# Reshaping a minibinder against a lipoyl(octanoyl) transferase

The starting design is a 66-residue minibinder that lies against a largely helical patch of a lipoyl(octanoyl) transferase from Cyanidiaceae.

Target: MQVHLSISSFELTWMWQKSITFRDAHLNLICQHPKVFTLGHAASSIYPAKYVNRHRIDRGGEIAYHDCGHLLLYVLTSCPQVTHHIHTLHLVALRLLHVWRLQAIVSSHLGIWLFKDKWMSMGLKILQGRSLHGICLPIEGHLPPQFEACNIASTYLVNLEAYLCHISFQQCRYYLAISTKQNFSRHF

Starting design: NKEALKRAKEYLEEDKSELKKAKASKTDKPNVDSKYLADLTKEEAIEMLEAGISFQKSVIKKLEKQ

Predicted starting complex, target first:
């Protein structure tokens, strides 16, 4: 099943992911979140608590930023091979870039870079043999230039619109949905 | 620059060639060479190829005006 939400609360979406995972269902969820920071297991605990909406969560990885104009894909499915699941998530995003022939660098550290800037971020958790979380694809909107209080790294984030003129957010969402269905459909 | 213009023209011609193959397909599959498009339906591949062609034409137009 593939579901599109417009803008959805991160916390409610996170709770829903856990509920679906216990029901042994397959779901591809495409959405956006209001401005939020999420802290994975690798993220420093020294982030000041008084910054914007933030949540320490149960995924791997460091800090992530989400806002309107950033496409989230959550693939909630049986995941017997994590490395295969990771590769398939990269292919979903690479198919989107191929529409415009954008050259990408795939890192062994989970992500896609356009030149020097990080575009796609990925974070996962495996719970009872099933995947939670997924990927973030910034298309447009706000980006943090650098986390002063976070001091995570010198990694600069980029929106896809920086490399494309006149890109439609809705076209990107549509092509993401096609790519996701092709790579993450139930076999019957 | 001149190298970006050359690359955009190459991508445009590749996409046009793939679009001809997809439109000529007798099945629901696009019969194209691209690993990113081959698994799509014919209609899905045509939509993505037409979007890519429109984009490369826009890139070429902008670069030729500089």
């Amino acid at each position: 099943m593939q579901v599109h939400l417009s803008i959805s609360s991160f916390e409610l979406t996170w709770m829903w992911q856990k509920s679906i995972t216990f029901r042994d269902a397959h779901l591809n969820l495409i959405c956006q979140h209001p401005k939020v920071f999420t802290l994975g297991h690798a993220a420093s605990s020294i982030y000041p608590a008084k910054y914007v909406n933030r949540h320490r969560i149960d995924r791997g990885g460091e800090i992530a930023y989400h806002d309107c104009g950033h496409l989230l894909l959550y693939v909630l499915t049986s995941c017997p091979q994590v490395t295969h699941h990771i590769h398939t998530l990269h292919l979903v995003a690479l198919r989107l870039l191929h529409v415009w022939r954008l050259q990408a660098i795939v890192s062994s550290h989970l992500g896609i870079w356009l030149f020097k800037d990080k575009w796609m971020s990925m974070g996962l958790k495996i719970l009872q043999g099933r995947s939670l979380h997924g990927i973030c694809l910034p298309i447009e909107g706000h980006l943090p230039p650098q986390f002063e209080a976070c001091n995570i790294a010198s990694t600069y984030l980029v929106n896809l619109e920086a490399y494309l003129c006149h890109i439609s957010f809705q076209q990107c969402r549509y092509y993401l949905a096609i790519s996701t269905k092709q790579n993450f459909s139930r076999h019957f | 620059n001149k190298e970006a213009l050359k690359r955009a023209k190459e991508y445009l011609e590749e996409d046009k060639s793939e679009l001809k193959k997809a439109k000529a397909s007798k099945t629901d599959k696009p019969n194209v060479d691209s690993k990113y498009l081959a698994d799509l339906t014919k209609e899905e591949a045509i939509e993505m190829l037409e979007a890519g062609i429109s984009f490369q034409k826009s890139v070429i137009k902008k670069l030729e005006k500089q």

Binder helix 1 meets target R101 through Y11, E14 and D15. A binder loop lays Y36 and L40 against target R95, while helix 2 brings M48, A51 and F55 onto a hydrophobic stretch that includes target V99, W100 and Y175. All structures and effects on binding described here are computed, and none has been checked by experiment.

## The binder loop and the start of helix 2

The D39->L design seems to have far lower predicted affinity than the current lead, the starting design. Binder D39 only grazes target R95 and Q182, and leucine finds no steady partner. The binder shifts, and its Y36 stops packing on target R95, so the aspartate may help position the loop.

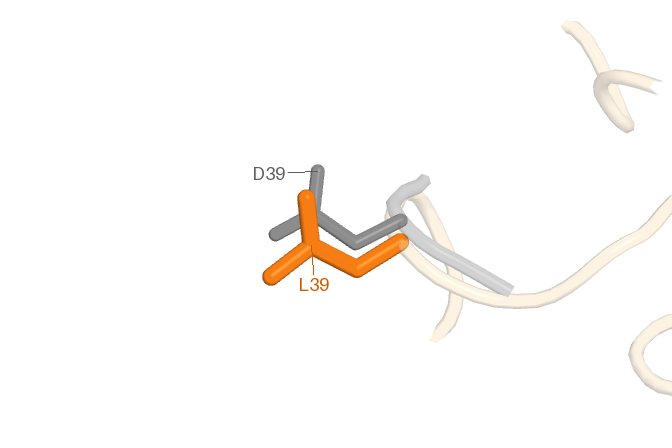
D39->L with the old binder laid onto the new pose, old side chain gray and new orange; target residues, blue in close-ups, are too distant to be drawn. Each close-up shows one of several predicted models, with close polar atoms joined by dashes; some don't hold up in repeat predictions, and the text doesn't count them.

The Y36->Q design is predicted to bind much less strongly. Tyrosine rests on target L94, R95 and H98, whereas the glutamine design has no reliable pose. The broad ring probably anchors the loop in a way that a flexible amide cannot.

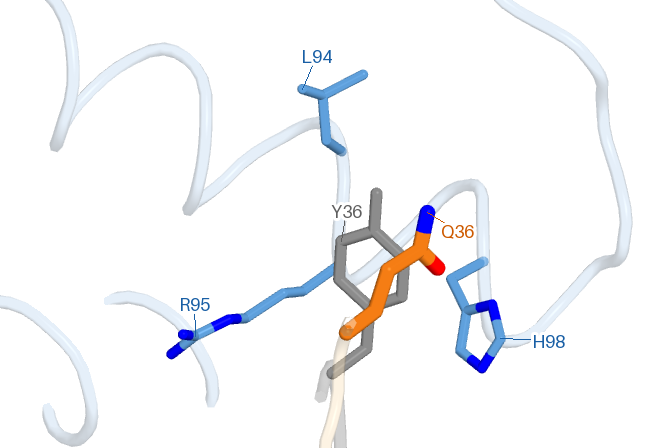
Y36->Q beside target L94, R95 and H98.

If L40->T is made, the current lead is expected to remain by far the better binder. Leucine packs against target R95 and Q182, but threonine keeps only Q182. It is probably too short to reach the hydrocarbon part of the arginine.

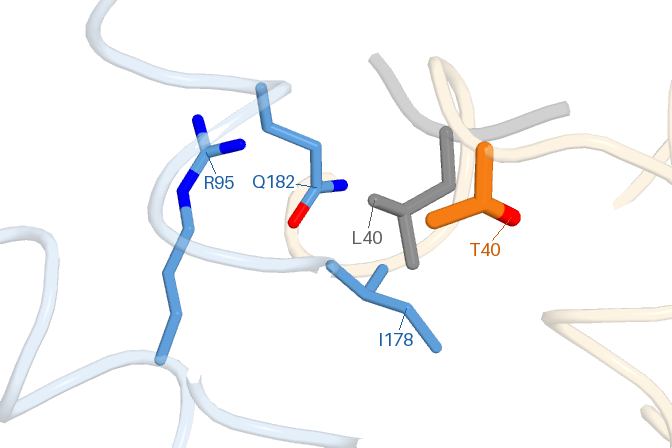
L40->T with target R95, I178 and Q182.

If E44->D is tested, the prediction is that it will come out ahead. Both acids pack on target I178, but aspartate adds a salt bridge to target K181. The shorter side chain may place its charge better. Binder M48 also gains target R95 and S179, although two hydrogen bonds elsewhere disappear. This design becomes the current lead.

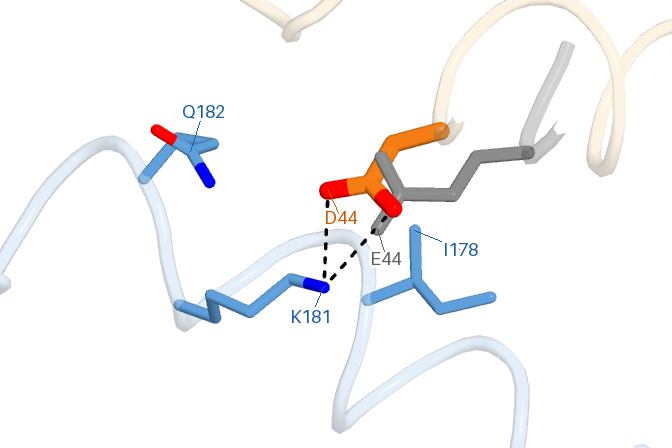
E44->D with target I178, K181 and Q182.

## Helix 1 and the face of helix 2

In the D15->N design, modeled recognition of the target is far poorer than in the current lead. A salt bridge to target R101 gives way to hydrogen bonds with R101 and the V99 backbone. Binder E18 picks up its own salt bridge to that arginine, but this apparently cannot replace a charge at position 15.

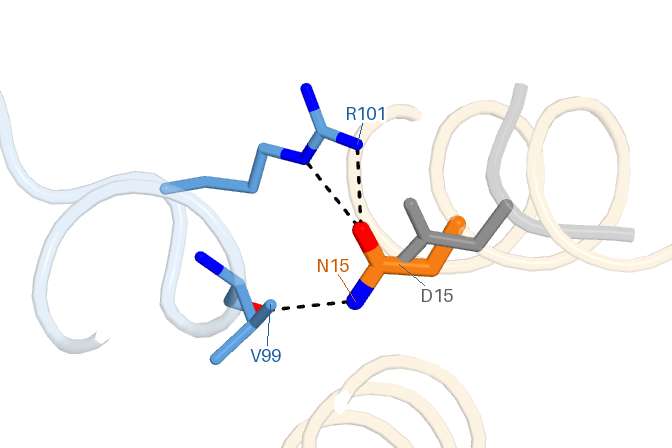
D15->N near target V99 and R101.

With G52->Y, computed affinity appears much lower. Glycine sits just within reach of target V99. Tyrosine packs on target H98 and V99 and hydrogen-bonds to the R95 backbone, but the binder moves, losing packing at its Y36 and D44. The ring probably needs more room than this spot offers.

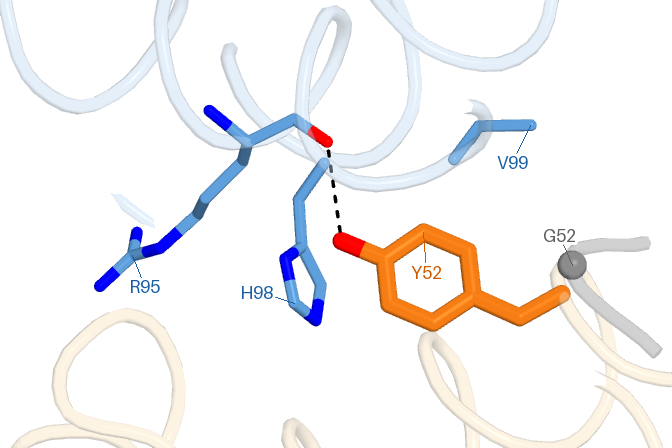
G52->Y against target R95, H98 and V99.

The A51->F design probably binds less strongly, according to the prediction. Alanine touches target Y175, and phenylalanine adds V99 and W100. Meanwhile, binder Y36 loses target L91 and binder M48 loses target S179, suggesting that the bulk disturbs the neighboring fit.

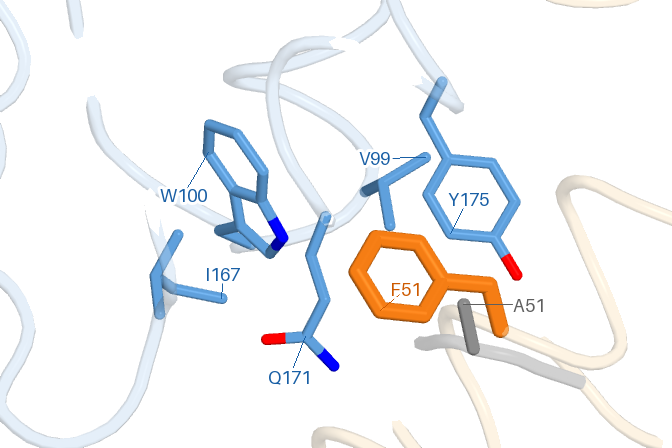
A51->F among target V99, W100, I167 and Y175.

Making F55->M is predicted to leave the current lead much the stronger binder. Methionine meets the same target residues as phenylalanine, W100, L164 and I167, yet the pose changes. A flat, rigid ring may seat this end of the helix better than a flexible chain.

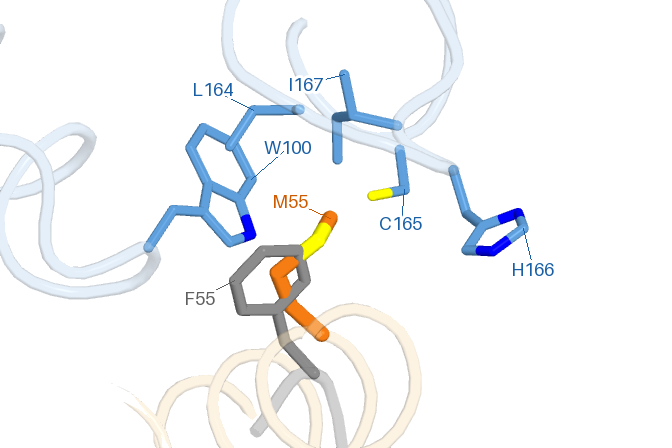
F55->M with target W100, L164 and I167.

## The loop and the contacts around target R101

Put to the test, S34->L is expected to fall far behind the current lead. Serine lies only lightly against target H98, and with leucine the binder has no dependable placement. The loop may need a small or polar residue here, though so slight a contact does not settle why.

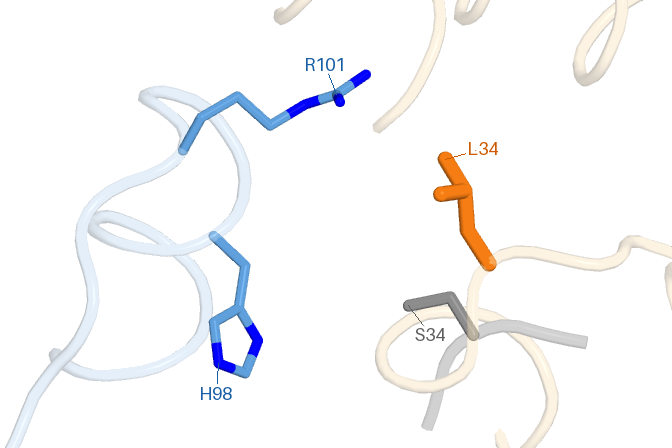
S34->L near target H98 and R101.

In the K35->D design, predicted recognition is poorer. Lysine brushes target L91, while aspartate makes no lasting contact. Farther away, binder M48 loses target S179 and binder F55 loses target I167. The local contacts do not explain these distant effects.

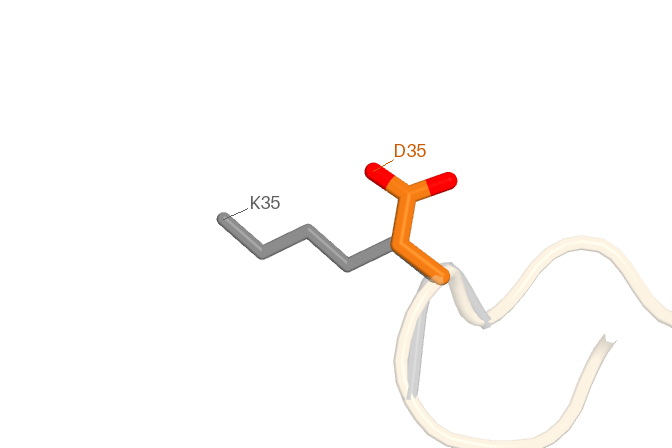
K35->D, with no target residue close enough to be drawn.

The modeled affinity of the D15->M design looks far lower. Methionine cannot form aspartate's salt bridge to target R101, and no convincing pose emerges. Together with the asparagine design, this suggests that the negative charge is what matters.

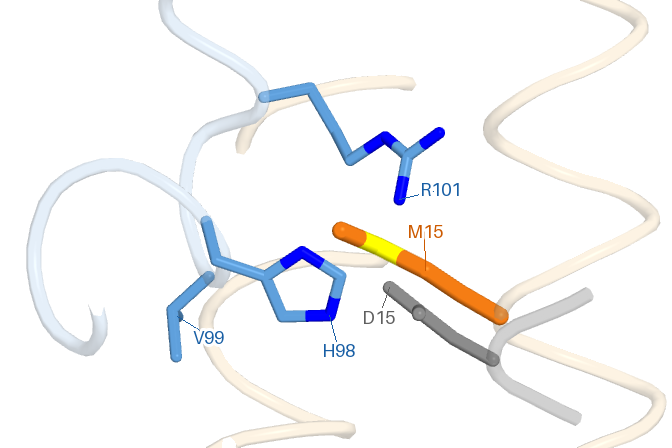
D15->M near target H98, V99 and R101.

The Y11->F design is predicted to bind about as strongly as the current lead. Either ring packs on target R101, so the hydroxyl seems to contribute little. The lead keeps its tyrosine.

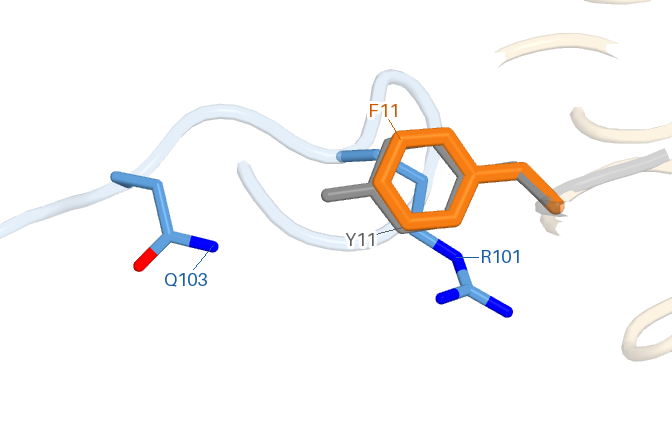
Y11->F beside target R101 and Q103.

## Helix 2 and the loop leading into it

If A51->I goes ahead, the current lead is expected to be the better binder by a wide margin. Isoleucine packs on target Y175 as alanine does, but binder F55 loses target I167, and binder K29 comes near the like-charged target R186. As with phenylalanine, extra bulk seems to unsettle the fit elsewhere.

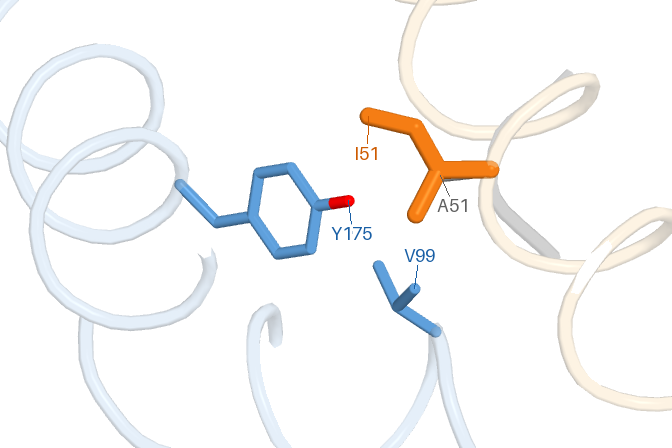
A51->I with target V99 and Y175.

If T41->I is tested, modeling suggests it will trail far behind. Threonine packs on target Q182, whereas isoleucine holds no steady contact. The binder shifts, and its Y36, M48 and F55 each lose a partner. Threonine's hydroxyl may help organize the entry into helix 2, a common role just before a helix.

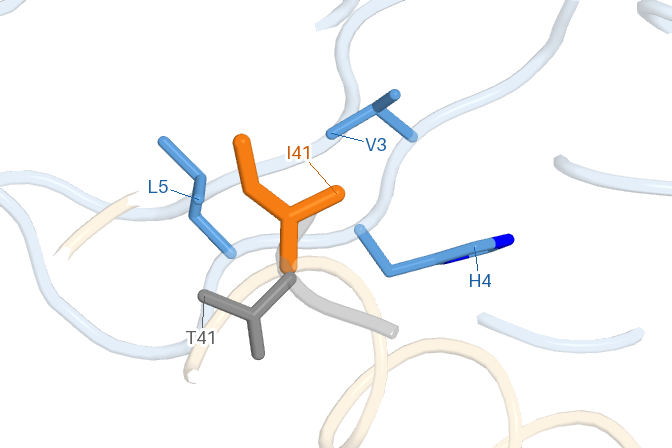
T41->I with the old binder laid onto the new pose, near target V3, H4 and L5.

In the F55->Y design, predicted recognition improves over the current lead. Tyrosine retains the packing on target W100, L164 and I167, and now also packs on C165 and hydrogen-bonds to its backbone. It likely benefits from keeping the ring that methionine lacks while adding a polar tip. This design becomes the current lead, carrying both D44 and Y55.

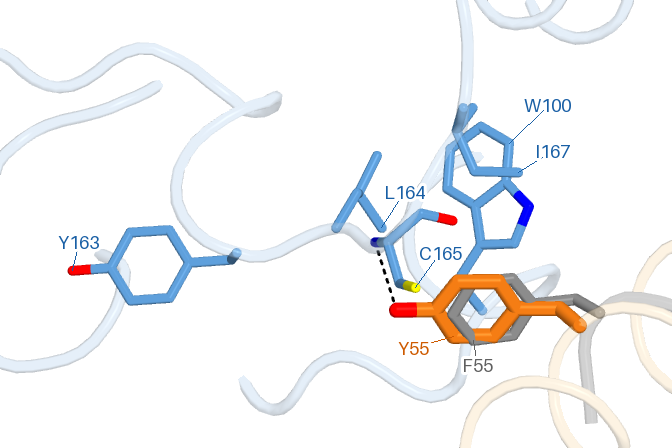
F55->Y among target W100, L164, C165 and I167.

With A51->G, computed affinity seems about the same as the current lead's. Alanine's packing on target Y175 fades to a faint touch on V99 and Y175. Staying small appears to matter more here than making that contact. Alanine is retained.

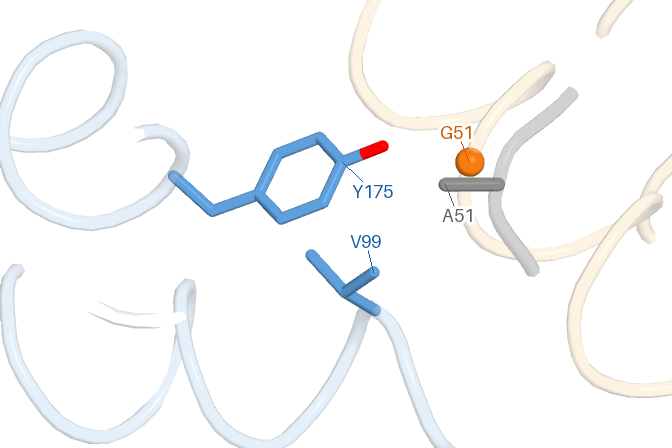
A51->G beside target V99 and Y175.

## The whole interface

The best design combines E44->D and F55->Y. It has a confidently modeled interface and is predicted to bind far better than the starting design.

Final design: NKEALKRAKEYLEEDKSELKKAKASKTDKPNVDSKYLADLTKEDAIEMLEAGISYQKSVIKKLEKQ

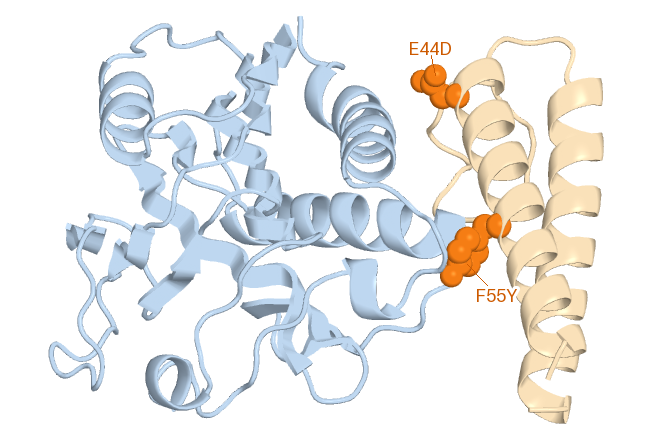
The final complex, with the target pale blue, the binder pale orange and the changed side chains as orange spheres.

The predictions favor aromatic anchors on the binder's loop and helix 2. Binder Y36 covers target L91, L94, R95 and H98, while binder Y55 rests on target W100, L164 and I167 and hydrogen-bonds to the C165 backbone. Between them, binder L40 reaches target R95, and binder M48, never varied, packs across target V99, Y175 and I178.

They also favor well-placed acids, with aspartate at binder position 15 for target R101 and at 44 for target K181. At binder position 11, either tyrosine or phenylalanine serves against the arginine.

The changes to avoid are those that add bulk at binder positions 51 and 52, remove the charge at 15, shorten L40 or give up the ring at 36 or 55. The predictions also favor keeping binder S34, K35, D39 and T41, since even loop residues with little target contact may help hold the anchors in place.